The target is a DUF4398 domain-containing protein from unclassified Betaproteobacteria, possibly a single domain of it.

Target sequence: MISIFRRLTFIFLISQLTTISAFGQSDIQNRAESALAEARSLNEKARIGGARWIIAEEHLLAAEELVSNQLYSDGLETANKAIHFFTLGLKQKKEPLYEHR

Starting nanobody, numbered sequentially rather than by an antibody scheme: QVQLQESGGGLVQAGGSLRLSCAASGILLGRSILAWYRQTPGKQRERIAIITSSGRTNYVDSVKGRFTISRDDAKNTMYLQMNSLIPEDTAVYYCNLISFLGGEITHFWGRGTQVTVSS

Predicted complex (target, then binder):
């Protein structure tokens, strides 16, 4: 009875540790891929609307390379920069006067 | 010191072919994004071809189907194969390395090589 309970408890603890590790890795990967998807959507809007800045496109390309190489933390940061520059380009198109590179 | 050195430019007849090379020193091509630009007098420098570390490529419409960008990371060199050249391809051609390690984008440029296409 006690020996079986200790073995089941040990197996349960190992399963929880494995799940926690998979969650942590999946979380940063999911965040990076989600940001990349948003950046791709904004890239299409900017291209169609004639509001695409070169610096935004470069950050998107870099983010795609970083994510494809499983560098998710850097990929997320770079994708967020792409989103930022796409958003600025789209805002400048609506409120014309300046071009950012 | 990072240096990019273009070679293979020159004079060529219309319809001819030319292969540009860009040798890198002081930096490994590695996970960098590589591009070719060209510039004609009085115009802005134009990015005409780009290649990622995974080998994905993109081209502007004016060169698509005629030009091929490639990379050889073992030789630390990238290439531009230019076929079916026309006089409008006359320009100074620049290689470009885009480094993005650490989330910061840095551009390195070659000095350029002249390509002249005679009719």
């Amino acid at each position: 009875m006690i020996s079986i309970f200790r073995r089941l408890t040990f197996i349960f603890l190992i399963s929880q540790l494995t799940t926690i590790s998979a969650f942590g890795q999946s979380d940063i990967q999911n965040r990076a891929e989600s940001a990349l998807a948003e950046a791709r959507s904004l890239n299409e809007k900017a291209r169609i609307g004639g509001a695409r800045w070169i610096i935004a496109e470069e950050h998107l390309l870099a983010a795609e390379e970083l994510v494809s190489n499983q560098l998710y933390s850097d990929g997320l940061e770079t994708a967020n920069k792409a989103i930022h520059f796409f958003t600025l380009g789209l805002k400048q198109k609506k409120e014309p006067l300046y071009e950012h590179r | 010191q990072v240096q990019l050195q273009e070679s293979g430019g020159g004079l060529v007849q219309a319809g001819g072919s030319l292969r540009l090379s860009c040798a890198a020193s002081g930096i490994l091509l590695g996970r960098s994004i590589l591009a070719w630009y060209r510039q004609t007098p009085g115009k802005q420098r134009e990015r005409i071809a780009i290649i990622t570390s995974s080998g994905r490529t993109n081209y502007v419409d004016s060169v698509k189907g005629r030009f091929t960008i490639s990379r050889d990371d073992a030789k630390n060199t990238m290439y531009l194969q230019m076929n079916s050249l026309i006089p409008e391809d006359t320009a100074v051609y620049y290689c470009n390395l885009i480094s993005f390690l650490g989330g910061e984008i840095t551009h390195f440029w070659g000095r350029g090589t002249q390509v002249t296409v005679s009719s």

All structures and binding outcomes here are computed predictions, not measurements.

## Position 102

The first mutant has phenylalanine in place of Gly102, in the binder's CDR3, and is expected to be a weaker binder than the starting design, the initial baseline. The glycine only grazes the target's Asp74, and the mutant cannot be placed reliably. The loop may need glycine's small size or flexibility.

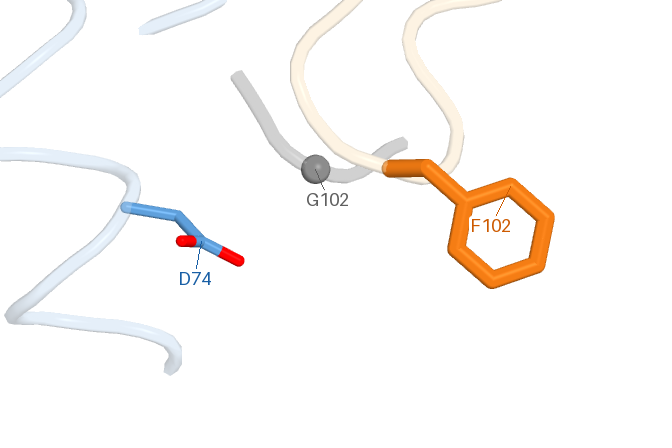
Phenylalanine in place of Gly102 near Asp74, with the old side chain gray, the new one orange and target residues blue. Dashes in these pictures mark polar contacts in a single prediction; the text follows the consensus of the predictions, so the two can differ.

## Position 33

With serine in place of Ile33 in CDR1, predicted affinity decreases. Isoleucine rests against the target's helical Leu61 and Glu65, whereas the mutant's pose is uncertain. A small polar side chain probably cannot supply that nonpolar cover.

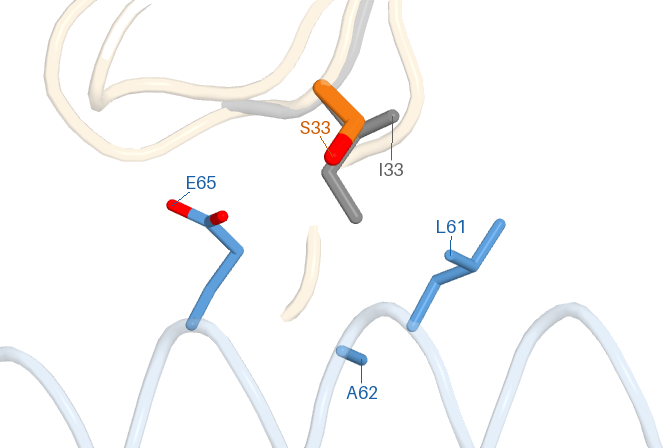
Serine in place of Ile33, laid onto the baseline pose, with Leu61, Ala62 and Glu65.

## Positions 103 and 105

Methionine in place of Gly103 and tryptophan in place of Ile105, both in CDR3, are together predicted to be deleterious. Gly103 lightly brushes the target's Asp74, Thr78 and Lys81, while Ile105 lies against Glu58 and His59. No dependable pose emerges, and either enlargement could be responsible.

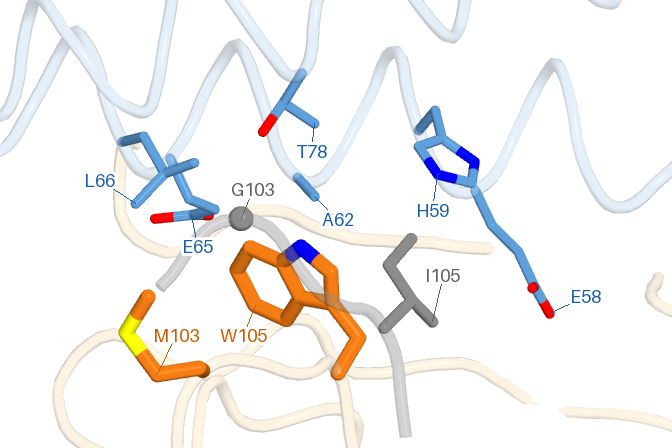
Methionine at 103 and tryptophan at 105, with Glu58, His59, Ala62, Glu65, Leu66 and Thr78.

## Position 52

Predicted affinity is lower with histidine in place of Thr52 in CDR2. Threonine makes only marginal contact with the target's Glu65, and the mutant's placement is unresolved. Crowding by the ring is possible, though the contacts do not establish it.

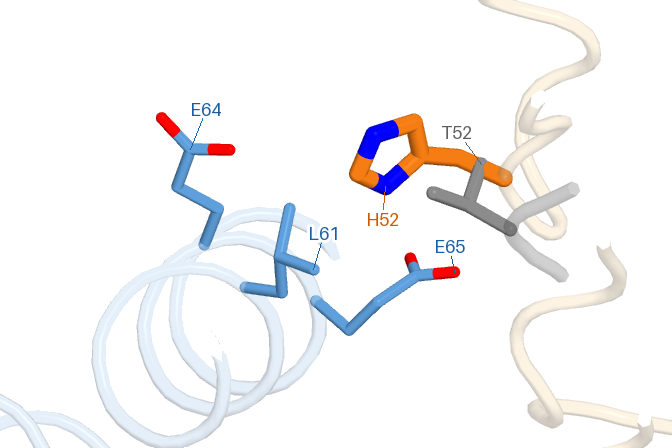
Histidine in place of Thr52, with Leu61, Glu64 and Glu65.

## Position 105

Leucine in place of Ile105 increases predicted affinity, and this mutant becomes the baseline. Leucine keeps the contacts with the target's Glu58 and His59 and also reaches Ala62. The pose shifts, with the binder's Phe100 leaving Ala62 and Glu65 for Asp74. As the two side chains are isomers, the gain plausibly comes from shape: leucine branches farther from the backbone.

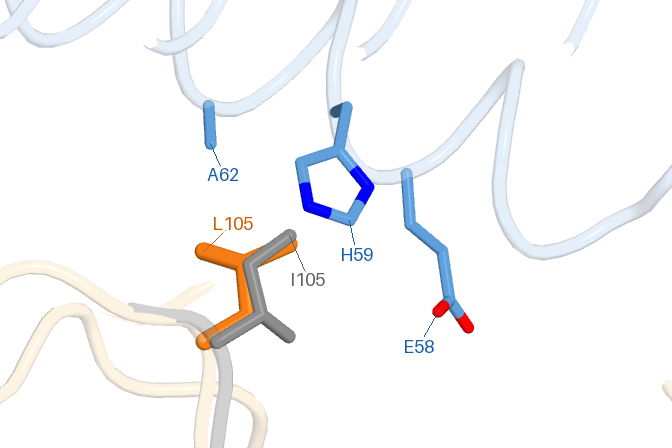
Leucine in place of Ile105, with Glu58, His59 and Ala62.

## Position 33 again

Serine in place of Ile33, now alongside Leu105, is predicted to be strongly deleterious. In this baseline the isoleucine covers the target's Leu61 and Ala62, and serine again leaves the pose undetermined. Hydrophobic bulk here appears important in both settings.

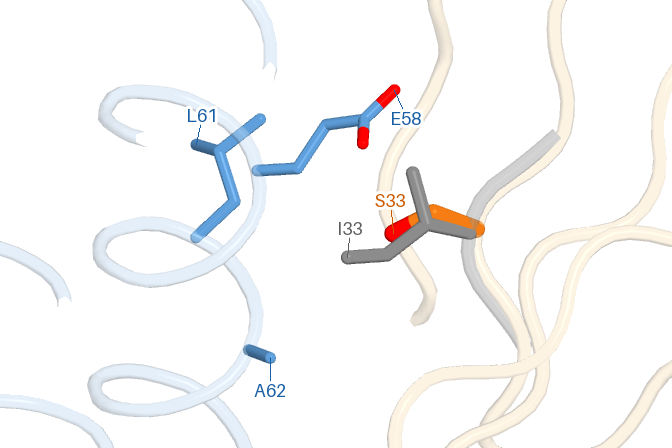
Serine in place of Ile33, laid onto the baseline pose, with Glu58, Leu61 and Ala62.

## A ring at position 105

Predicted affinity decreases sharply with phenylalanine in place of Leu105. Leucine's fit against the target's Glu58, His59 and Ala62 gives way to an unreliable pose. Hydrophobicity alone seems insufficient, perhaps because a rigid ring is too large for the site.

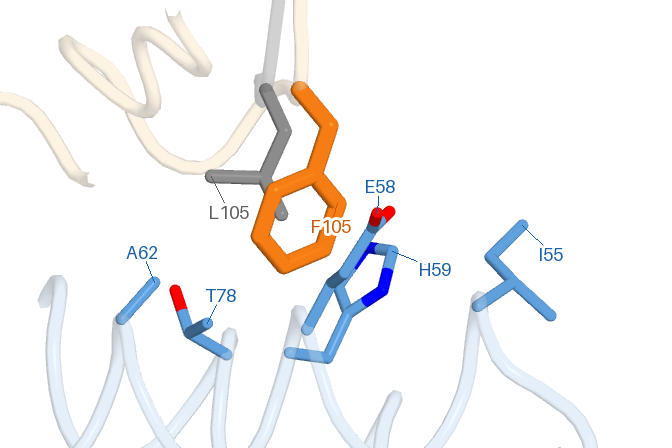
Phenylalanine in place of Leu105, laid onto the baseline pose, with Ile55, Glu58, His59, Ala62 and Thr78.

## Positions 31 and 107

A mutant with glutamine in place of Arg31 in CDR1 and asparagine in place of His107 in CDR3 is expected to be a weaker binder. Arginine lies along the target's Asn69 and hydrogen-bonds to it, while the shorter glutamine hardly reaches it. Asn107 preserves histidine's hydrogen bond to the target's Glu58. This points toward position 31, but the swaps are not separated and contacts elsewhere also change.

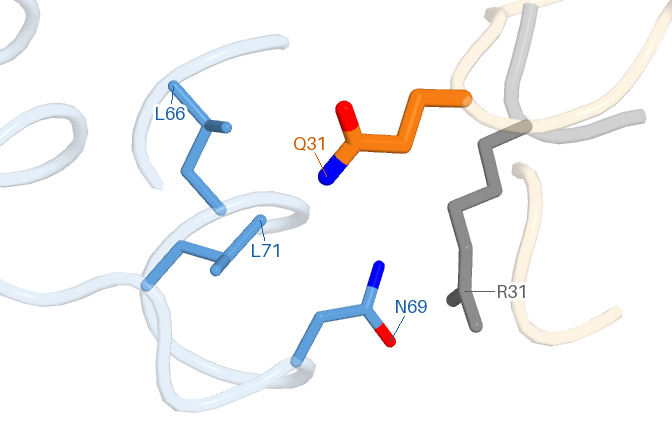
Glutamine in place of Arg31, with Leu66, Asn69 and Leu71.

## Position 98

With asparagine in place of Ile98 in CDR3, predicted affinity is much lower. Isoleucine sits against the target's Glu58, and the mutant has no trustworthy pose. Glutamate has a nonpolar stem beneath its charge, which isoleucine probably suits better than an amide does.

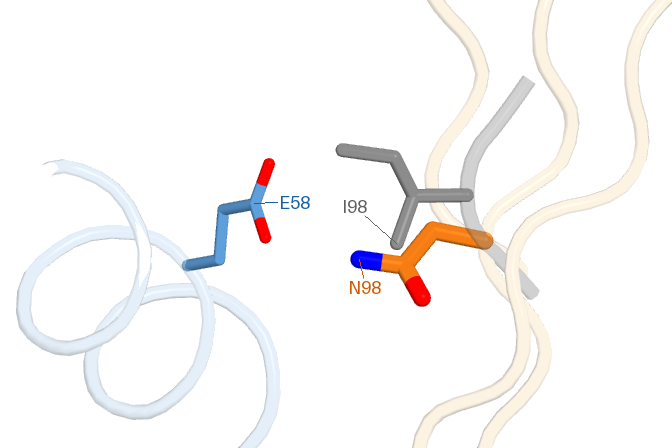
Asparagine in place of Ile98, with Glu58.

## Position 56

Tyrosine in place of Arg56 in CDR2 is predicted to be beneficial and joins Leu105 in the baseline. A salt bridge to the target's Glu64 is exchanged for packing against Leu61. The binder's Thr52 also meets Leu61, and its Asn58 gains a hydrogen bond to the target's Glu57. Burying a leucine may be worth more than an ion pair that competes with water.

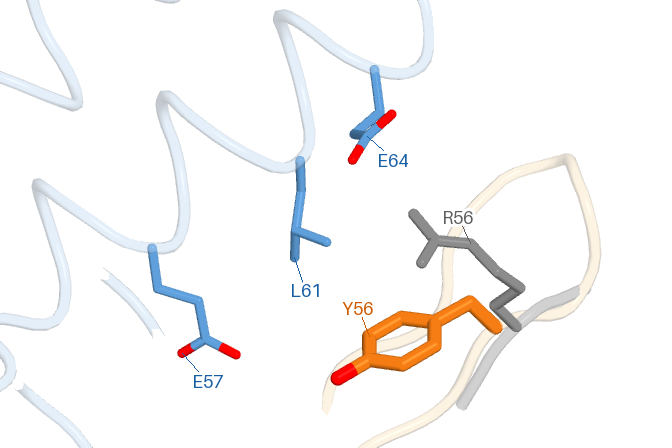
Tyrosine in place of Arg56, with Glu57, Leu61 and Glu64.

## Positions 100 and 104

Tyrosine in place of Phe100 and aspartate in place of Glu104, both in CDR3, are jointly predicted to be neutral and are not retained. Tyrosine keeps the ring contacts with the target's Leu66 and Asp74 and adds a hydrogen bond to the latter. Aspartate forms a salt bridge with Lys81, which glutamate scarcely contacts in this baseline. The cost of shedding water may offset these gains, as may the lost bond between the binder's Asn58 and the target's Glu57.

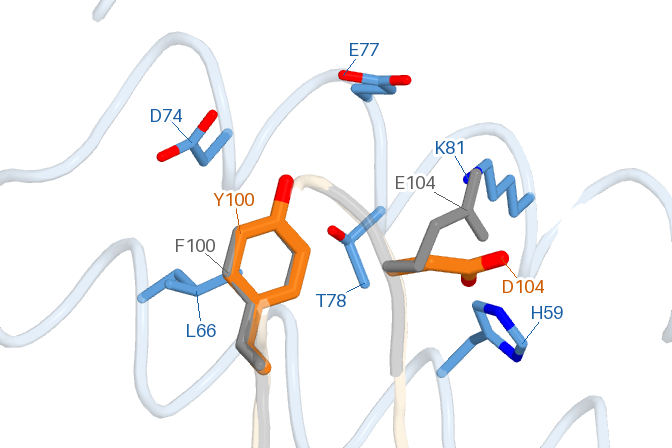
Tyrosine at 100 and aspartate at 104, with His59, Leu66, Asp74, Glu77, Thr78 and Lys81.

## Branching at position 105

Predicted affinity decreases with isoleucine in place of Leu105, so leucine stays. This reversal gives up the target's Ala62, and the binder's Arg47 and Asn58 lose their links to the target's Glu58 and Glu57, respectively. The preference for leucine thus holds with Tyr56 present.

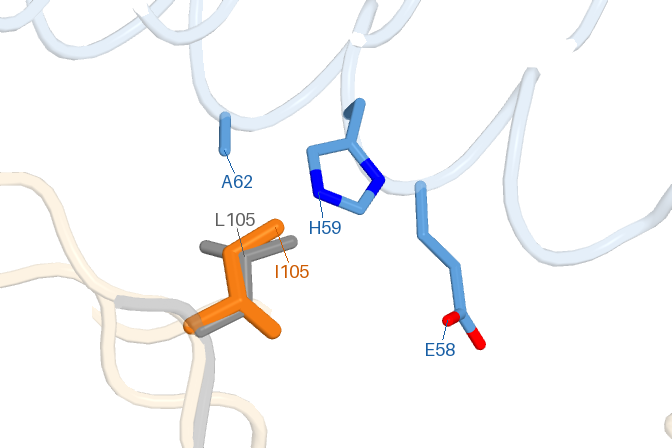
Isoleucine in place of Leu105, with Glu58, His59 and Ala62.

## Positions 54 and 105

With tyrosine in place of Ser54 in CDR2 and asparagine in place of Leu105, the nanobody is expected to be a far weaker binder. It adopts a different pose. Ser54 only skims the target's Glu65, but Tyr54 meets Lys81 and hydrogen-bonds to His59. Asn105 abandons leucine's site to hydrogen-bond with Glu65. These contacts apparently fail to replace the old interface, and neither swap can be blamed alone.

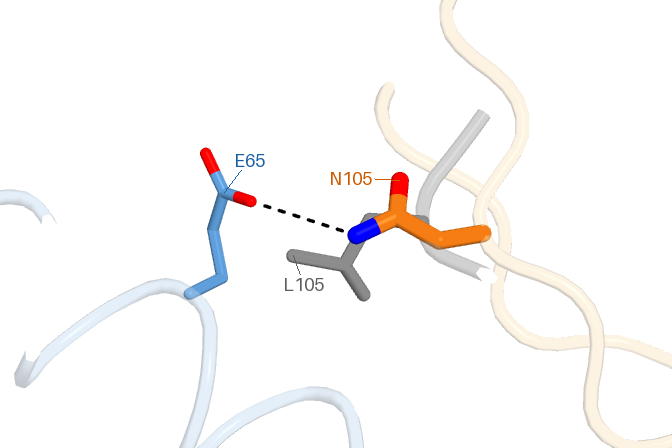
Asparagine in place of Leu105 near Glu65, with the old binder laid onto the new pose.

## Positions 33 and 101

Predicted affinity is higher with leucine in place of Ile33 and glycine in place of Leu101 in CDR3, and both enter the baseline. Leu33 adds the target's Glu58 to the existing contacts with Leu61 and Ala62. Leu101 has no persistent partner, and glycine just grazes Asp74. Within the binder, Ser54 gains a hydrogen bond to the target's Glu65, while Phe100 returns from Asp74 to Ala62 and Glu65, and Leu105 lets go of Ala62. Broader packing, a freer loop or both could explain the gain.

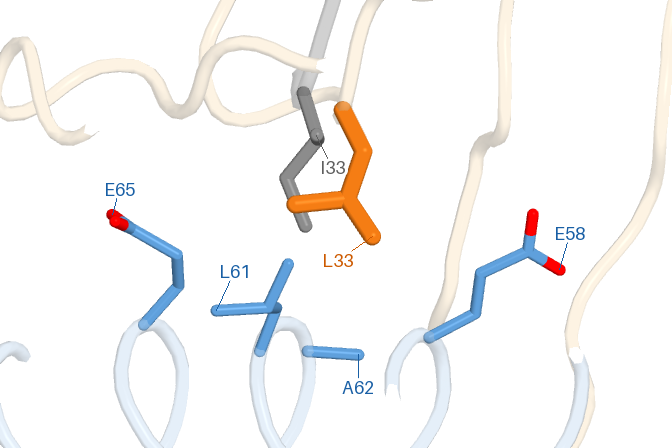
Leucine in place of Ile33, with Glu58, Leu61, Ala62 and Glu65.

## A polar ring at position 105

Histidine in place of Leu105 is predicted to be highly deleterious. Leucine lies against the target's Glu58 and His59, whereas the mutant cannot be positioned with confidence. Although histidine could in principle bond to glutamate, the site appears to favor aliphatic packing.

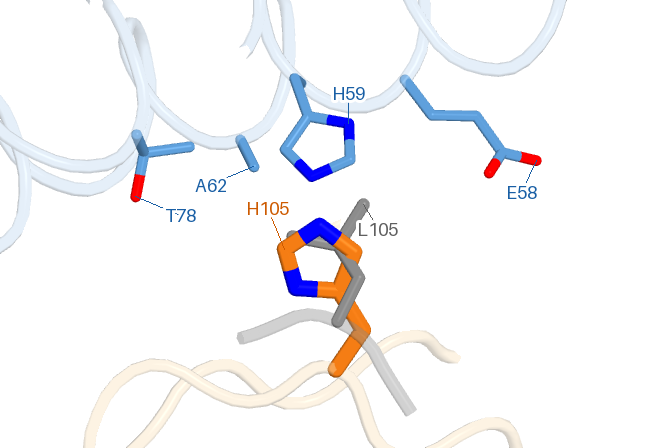
Histidine in place of Leu105, with Glu58, His59, Ala62 and Thr78.

## Positions 29 and 100

Serine in place of Leu29 in CDR1, combined with tyrosine in place of Phe100, lowers predicted affinity. Neither residue at 29 engages the target consistently, and tyrosine keeps phenylalanine's contacts with the target's Ala62, Glu65 and Leu66. The binder's Arg31, however, loses its hold on Asn69. Ser29 might alter the shape of CDR1, but the swaps are not separated.

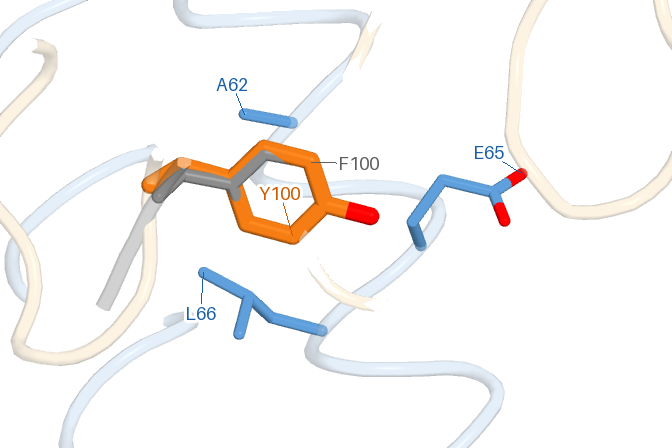
Tyrosine in place of Phe100, with Ala62, Glu65 and Leu66.

## What the target favors

The best design carries Leu33, Tyr56, Gly101 and Leu105. It has a confidently modelled interface and is expected to be a much stronger binder than the starting nanobody.

Final sequence: QVQLQESGGGLVQAGGSLRLSCAASGILLGRSLLAWYRQTPGKQRERIAIITSSGYTNYVDSVKGRFTISRDDAKNTMYLQMNSLIPEDTAVYYCNLISFGGGELTHFWGRGTQVTVSS

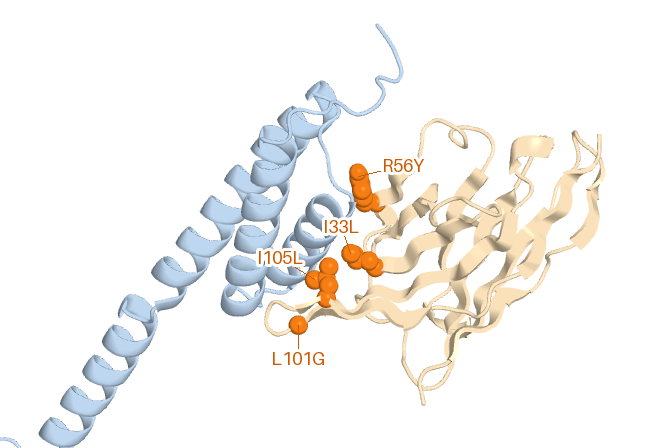
The final complex, with the target pale blue, the binder pale orange and the side chains that differ from the start as orange spheres.

The predictions favor nonpolar cover over the target's helical stretch from Glu58 to Leu66. On the binder, this means aliphatic side chains at 33 and 98, leucine at 105, and tyrosine at 56, which joins Ile50 and Thr52 around the target's Leu61. The binder's Phe100 covers Ala62, Glu65 and Leu66, and tyrosine there shows no advantage in either pairing.

Polar contacts surround this core, though most are not tested individually. The binder's Tyr37, Arg47 and Asn58 engage the target's Glu57 and Glu58, its Thr52, Ser53 and Ser54 hydrogen-bond to Glu65, and its Arg31 holds Asn69. In CDR3, Gly102 and Gly103 make backbone hydrogen bonds to the target's Asp74 and Lys81, and Glu104 pairs with Lys81.

The predictions disfavor small polar residues at binder positions 33 and 98, rings at 105, histidine at 52 and phenylalanine at 102. On this acidic surface, they reward well-shaped hydrophobic packing more consistently than additional hydrogen bonds or salt bridges.